The target was a PRD domain-containing protein from Bacillales.

Target sequence: MDTLLERLEILEKSNVITENAKAICSKVIEQFVDEENASRYSMLITHLAMAVTRIERNETVYSPPDIIMNEVYLSSHFPAAVEKVAMIEKWMNGNFPEEERKFLYMHFVNVLSKP

Starting antibody Fv, with the heavy chain (HC) and light chain (LC) each numbered sequentially: VH: EVQLLESGGRLVQPGGSLTLSCAASGFHIIPYVMSWLRQAPGKGLEWVSGISDEDDDTYYAASVKGRFTISRDNSKNTLYLQMNSLTADDTAVYYCAKAAFDFIPASPFEYWGQGTLVTVSS VL: DIQMTQSPSTLSASVGDRVNITCRASQSVLSDLAWYQQKPGKAPKFLMYKASTLQTGVPSRFSGSGSGTEFTLTISSLQPDDFATYYCQHSYSLPLTFGQGTKVEIK

Here is the predicted structure of the unmutated complex.
Amino acid sequence: MDTLLERLEILEKSNVITENAKAICSKVIEQFVDEENASRYSMLITHLAMAVTRIERNETVYSPPDIIMNEVYLSSHFPAAVEKVAMIEKWMNGNFPEEERKFLYMHFVNVLSKP
Amino acid sequence: EVQLLESGGRLVQPGGSLTLSCAASGFHIIPYVMSWLRQAPGKGLEWVSGISDEDDDTYYAASVKGRFTISRDNSKNTLYLQMNSLTADDTAVYYCAKAAFDFIPASPFEYWGQGTLVTVSS
Amino acid sequence: DIQMTQSPSTLSASVGDRVNITCRASQSVLSDLAWYQQKPGKAPKFLMYKASTLQTGVPSRFSGSGSGTEFTLTISSLQPDDFATYYCQHSYSLPLTFGQGTKVEIK
């Protein structure tokens, strides 16, 4: 829990992410993360912070490889991943580009697949 | 302005060791997969090694596995390649590169350094 | 490992020519293929990924096509800045492998 927030603080102080990206990620931590699952969320939280920042800075966004997305779409956790991303979009009052949604689906499937 | 600057390339004898470094500026390496690639003189490109984010998952081409070690120092924004048991087949310009995709080791390479020459010869 | 084979190895062309470079994979890589341009003494420059998606700043005379095992890089009207060596690279799985390169030379 504190490790995720410390990482966000370091990234924001280094100007890697924006204040808004840190705020959105802090809300995701509050809603989805507990002491048991915190370590599983490290990559997801970092990627989400970067995705929000790229959008705000009008930076290049990439689509993930097809091989990865084929596996993501076939996962039994994919419907839950879609729901999680939709919740974040509501909190942002905005939508991710499809490229960034795909990366977030990948990360949520990974998190939800772990015991 | 993103920049990657490799250093440490020099002439070494077969069986020798060498450490390359890559200083990144204009971005922070923390969220990115960083990689080493090489190009033997007059030859094509070869992927050598990659390292993912702060979890330090490492990946190696079969030709270097067990001999080379990739590492990173996030506080110095710097990537390293320790090369041991060098042979003439390791002679190349070595490039540091930033993968285009966050956290995905199988990726194209968005930014490249200018390279540093390693020569392995008696 | 997936072997990438480019053809031709060398291509002679004049400014204004249409140039096609072919890349073949030893097994399907879906559309997970990138193209790079490299000039002598310089690092490769990232041109496009996913077979056909141009990197920001790449001129529109560059285009890519193909999927599975066969891919083509096209330069619709060759310019003086385009004389270089071109490499394909799959991003399907590790190890990442490159084609051997296609050198585009002035005729």

All structures and binding outcomes here were computed, and none was measured.

## Mutant 1: LC Y49T

LC Y49T was predicted to lower affinity and was dropped. This framework tyrosine had rested against target Y62 and hydrogen-bonded to the backbone of target S63. Threonine kept the Y62 contact but lost the bond, probably because it was too short to reach. HC E110 also lost its hydrogen bond to target Y62.

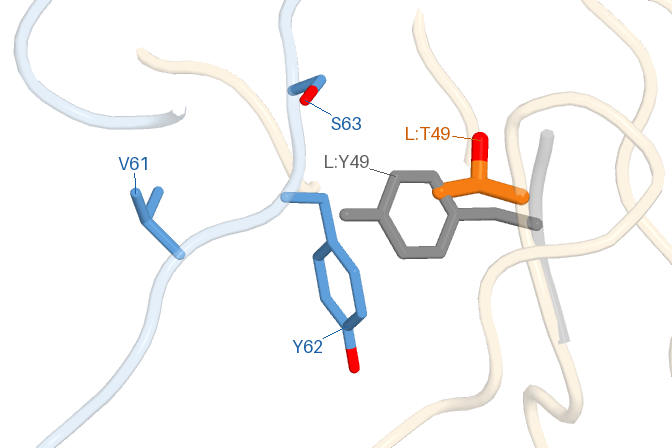
LC Y49T beside target V61, Y62 and S63, with the old side chain gray, the new one orange and target residues blue. These views use one predicted model apiece and draw its polar contacts as dashes; the description keeps to bonds found in a majority of the models.

## Mutant 2: HC I30L/D53G

Introducing HC I30L/D53G produced no real shift in predicted binding, so the parent sequence stayed. In CDR-H1, leucine only grazed target L11, where isoleucine had packed. In CDR-H2, glycine gave up faint contacts with target R7 and M43. New hydrogen bonds from HC E54 to target S42 and T46 may have offset these small losses.

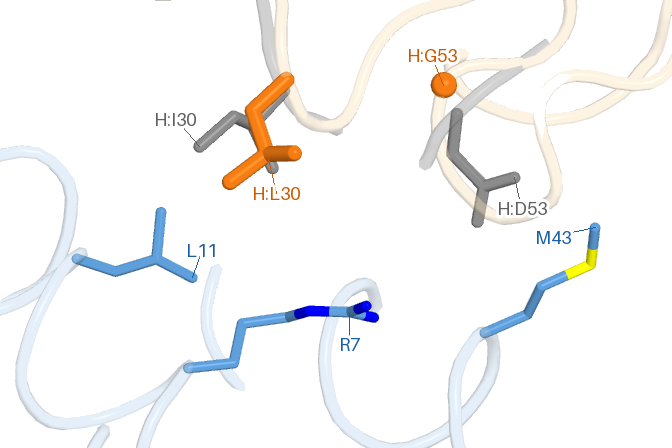
HC I30L/D53G near target R7, L11 and M43.

## Mutant 3: HC F103Y/LC Y49F

Relative to the parent sequence, HC F103Y/LC Y49F made a poorer predicted binder and was discarded. The new CDR-H3 tyrosine kept target M43 and T46 but lost H107. LC F49, lacking a hydroxyl, lost the bond to the target S63 backbone. That echoed the threonine mutant, although either mutation could have caused this decline.

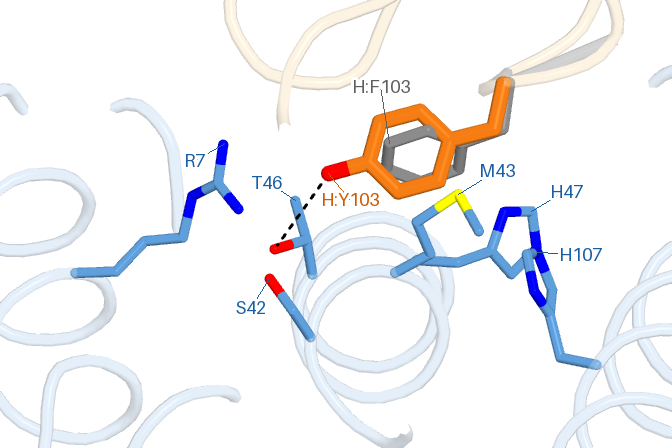
HC F103Y among target M43, T46, H47 and H107.

## Mutant 4: HC A100L/F101Y

With HC A100L/F101Y, the binder was predicted to hold the target far more firmly, and this CDR-H3 pair entered the parent sequence. Leucine met target Y62, as alanine had, but offered more nonpolar surface. Tyrosine kept target P65 and F103, exchanged Y62 for S63 and P64, and hydrogen-bonded to the S63 backbone. A closer fit to this target loop plausibly outweighed losing the HC D102 salt bridge to target R54 and the LC F46 contact with target Y62.

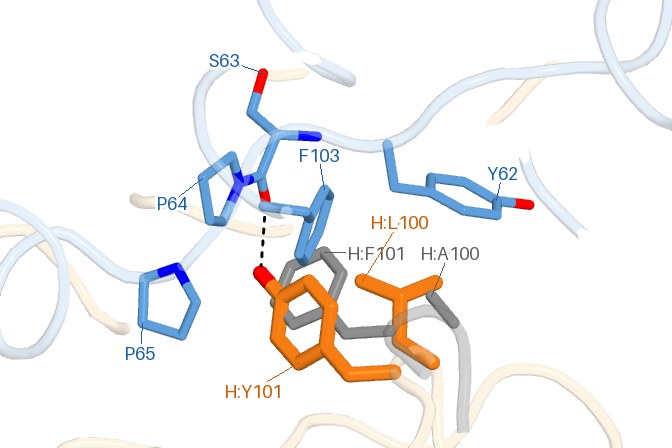
HC A100L/F101Y against target Y62, S63, P64, P65 and F103.

## Mutant 5: HC L100A/LC S91N

HC L100A/LC S91N was a large regression in predicted binding and was rejected. Alanine still touched target Y62, but neighboring HC Y101 shifted its packing from target S63 to Y62. In CDR-L3, asparagine brushed target P65, where serine had made no stable contact. The HC D102 salt bridge to target R54 returned without rescuing the pair.

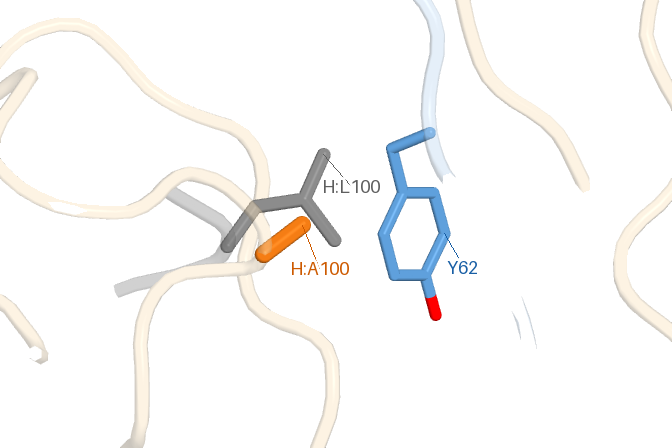
HC L100A beside target Y62.

## Mutant 6: HC H28T/I30F

HC H28T/I30F was predicted to enhance affinity, and both CDR-H1 mutations were carried forward. Threonine preserved the contact with target V16. Phenylalanine left target L11 for R7 and T46, while HC Y32 gained target M50 and HC D53 lost a salt bridge to target R7. An aromatic ring can lie favorably along an arginine, which may have helped, but neither mutation was tested alone.

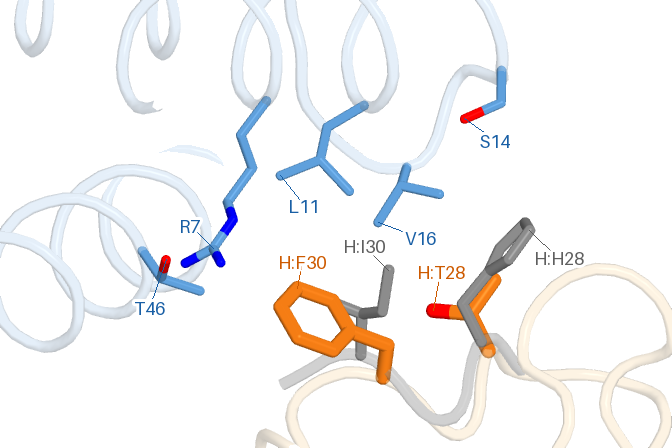
HC H28T/I30F with target R7, L11, V16 and T46.

## Mutant 7: HC D57T/L100A

Introducing HC D57T/L100A brought a decline in predicted binding, leaving the parent sequence in place. Neither residue at CDR-H2 position 57 engaged the target. Alanine retained target Y62, but HC Y101 lost both its packing and its hydrogen bond at target S63. The two alanine reversions suggested that HC L100 helped position Y101, though each came with a second mutation.

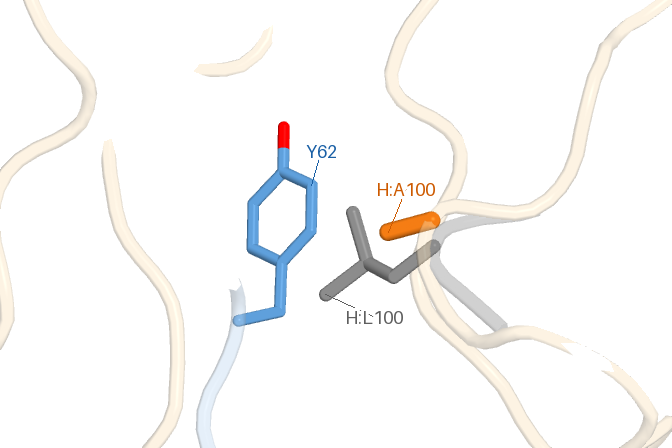
HC L100A next to target Y62.

## Mutant 8: HC E54Y/LC S31R

Compared with the parent sequence, HC E54Y/LC S31R gave a roughly equivalent predicted binder and was not adopted. In CDR-H2, tyrosine replaced a salt bridge to target R7 with hydrogen bonds to R7 and T46, and lay against both and M43. In CDR-L1, arginine turned a hydrogen bond with target D66 into packing and a salt bridge. The gains and losses may have cancelled.

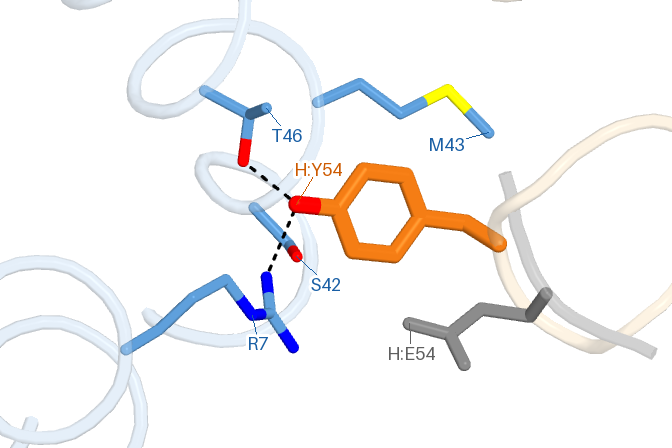
HC E54Y near target R7, S42, M43 and T46.

## Mutant 9: HC A106I

With HC A106I, the modelled binder held the target more firmly, and this became the parent sequence. The CDR-H3 alanine had scarcely reached target P65, whereas isoleucine settled against both P65 and I68. Fuller coverage of this hydrophobic patch was the likely benefit, despite lost contacts from LC S31 to target D66 and LC K50 to target S63.

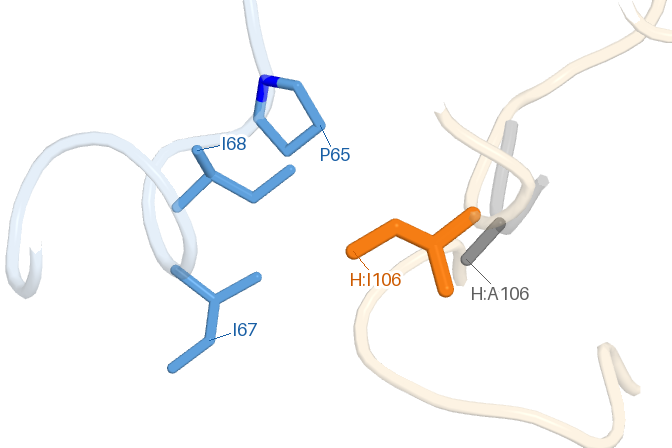
HC A106I beside target P65, I67 and I68.

## Mutant 10: HC F103L

HC F103L amounted to no change in predicted binding and was not kept. Leucine preserved the ring's contacts with target M43 and T46 and added H47, while HC D102 lost its hydrogen bond to that histidine and CDR-H1 contacts rearranged. This CDR-H3 position apparently did not need an aromatic ring.

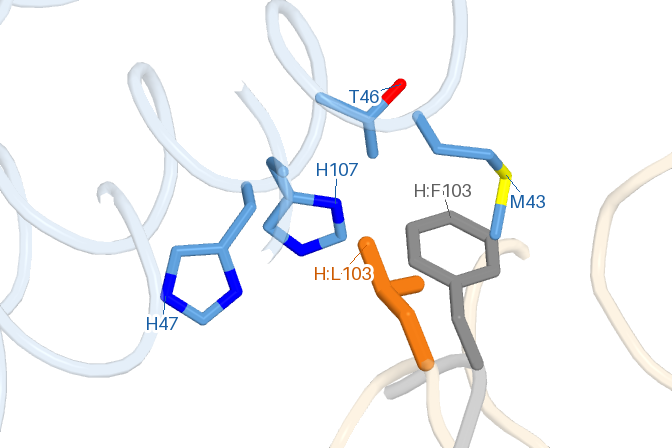
HC F103L among target M43, T46, H47 and H107.

## Mutant 11: HC L100R/Y101G

HC L100R/Y101G was predicted to lower affinity sharply and was discarded. The complex could not be modelled reliably, so no new contacts could explain the result. On chemical grounds, glycine removed the ring and hydroxyl that had engaged target S63 to P65, and arginine put a charge where leucine had met target Y62.

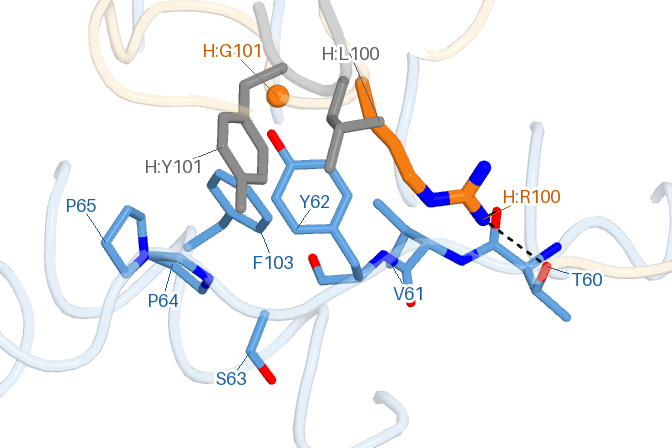
HC L100R/Y101G with target T60 through P65 and F103.

## Mutant 12: HC D102E

Introducing HC D102E left predicted binding about level, and the parent sequence stood. The longer CDR-H3 side chain kept the hydrogen bond to target H47, moved its packing from H47 to M50 and formed a salt bridge with R54. The cost of stripping water from those charges may have offset their attraction.

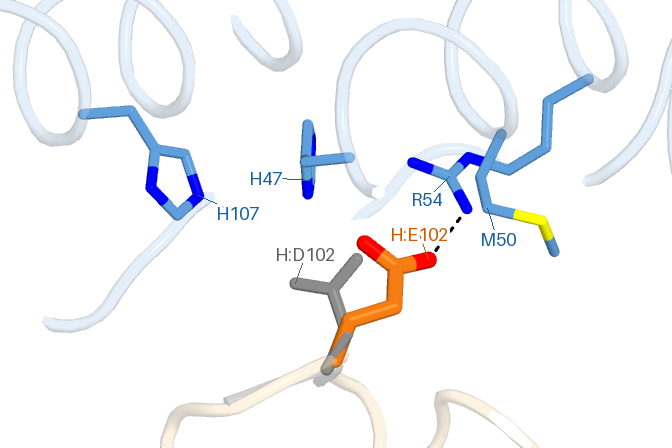
HC D102E near target H47, M50, R54 and H107.

## Mutant 13: LC Y49D/Q55W

Relative to the parent sequence, LC Y49D/Q55W made a far poorer predicted binder and was rejected. Aspartate lost all the tyrosine's contacts with target Y62 and S63. In CDR-L2, tryptophan still touched target Y62 but lacked glutamine's hydrogen bond, and HC E110 let go of that residue too. Disrupting this network probably cost more than a new bond from LC T56 to target T60 returned.

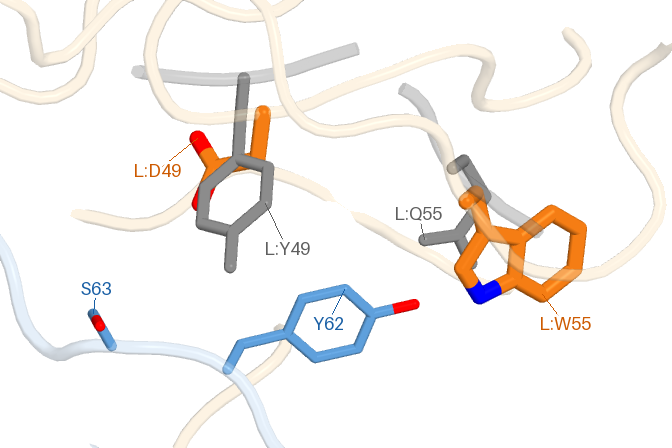
LC Y49D/Q55W beside target Y62 and S63.

## Mutant 14: HC D102Q

With HC D102Q, the binder was expected to hold the target about as firmly, and aspartate was retained. Glutamine lay against target H47 and M50 and hydrogen-bonded to R54 instead of H47. Since aspartate, glutamate and glutamine fared alike, negative charge seemed unnecessary here.

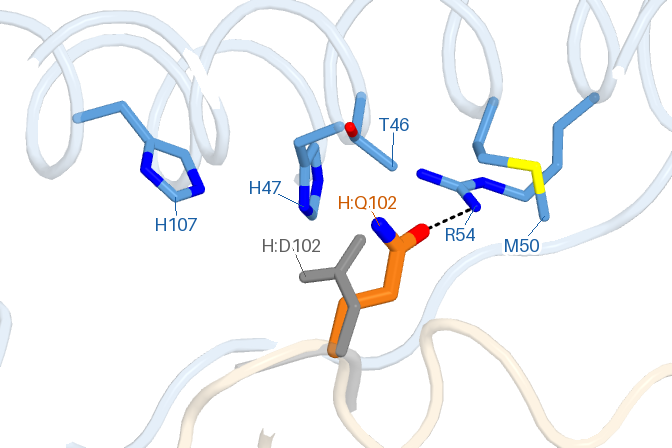
HC D102Q among target T46, H47, M50 and R54.

## Mutant 15: HC P31F

HC P31F was a step back from the parent sequence in predicted binding and was dropped. Proline had contacted target T46 and M50, while phenylalanine kept only T46. HC T28 also lost target V16, and HC F30 lost target R7 and T46. The compact, rigid proline may have held CDR-H1 in a shape that let its neighbors reach the target.

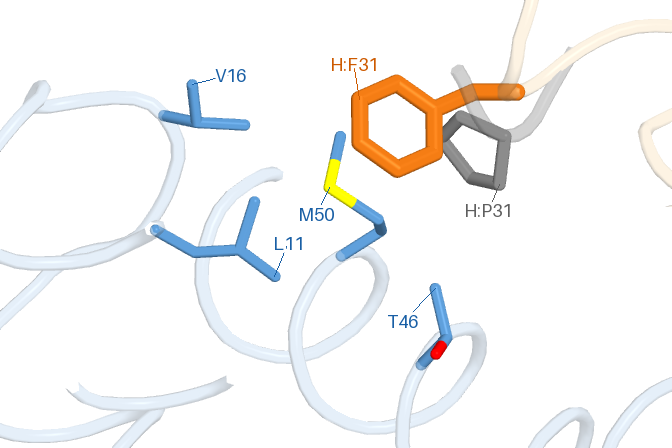
HC P31F near target L11, V16, T46 and M50.

## Mutant 16: HC Y32I/E110A

HC Y32I/E110A was computed to be strongly affinity-lowering and was not adopted. Isoleucine in CDR-H1 lost the tyrosine's contact with target M50, and alanine in CDR-H3 lost the glutamate's packing and hydrogen bond at target Y62. Other CDR-H1 contacts loosened too. With two regions disturbed at once, the damage could not be assigned to either mutation.

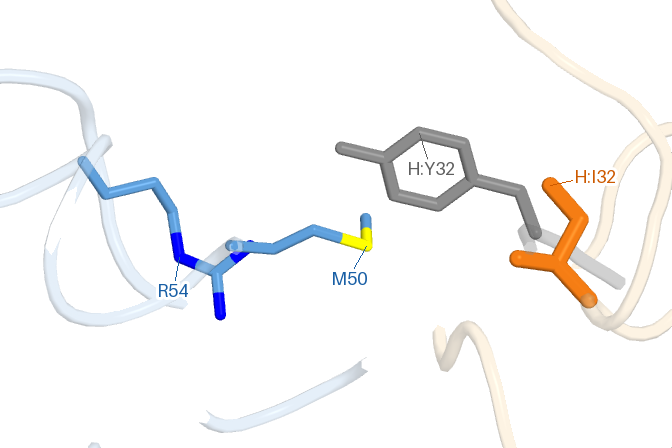
HC Y32I beside target M50 and R54.

## The final design

The best design carried HC H28T/I30F/A100L/F101Y/A106I with an unchanged LC. It was predicted to bind far better than the start, through a confidently modelled interface.

Final sequence: VH: EVQLLESGGRLVQPGGSLTLSCAASGFTIFPYVMSWLRQAPGKGLEWVSGISDEDDDTYYAASVKGRFTISRDNSKNTLYLQMNSLTADDTAVYYCAKALYDFIPISPFEYWGQGTLVTVSS VL: DIQMTQSPSTLSASVGDRVNITCRASQSVLSDLAWYQQKPGKAPKFLMYKASTLQTGVPSRFSGSGSGTEFTLTISSLQPDDFATYYCQHSYSLPLTFGQGTKVEIK

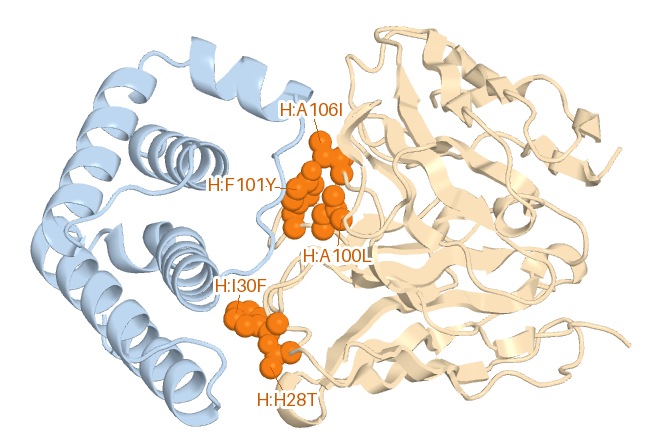
The final complex, with the target pale blue, the binder pale orange and side chains that differ from the start as orange spheres.

## What the predictions favored

The predictions chiefly favored enclosing the target loop from Y62 to P65. They preferred HC L100 paired with Y101, and a larger aliphatic residue at HC 106, which joined HC I104 on target P65 and I68. Tyrosines at HC 101 and LC 49 bonded to the target S63 backbone, while polar HC E110 and LC Q55 bonded to target Y62. LC L30, D32, K50 and Y92 covered target P64 to I67 but were never varied.

On the target helices, the favored CDR-H1 combined HC T28, aromatic F30, compact P31 and Y32. HC 103 accepted phenylalanine or leucine, and HC 102 accepted either acid or glutamine.

The predictions argued against replacing LC Y49, putting a bulky ring at HC 31, and combinations that shrank HC 100 or 101 or stripped target Y62 of its polar partners. Added salt bridges to target R54 or D66 brought no evident gain.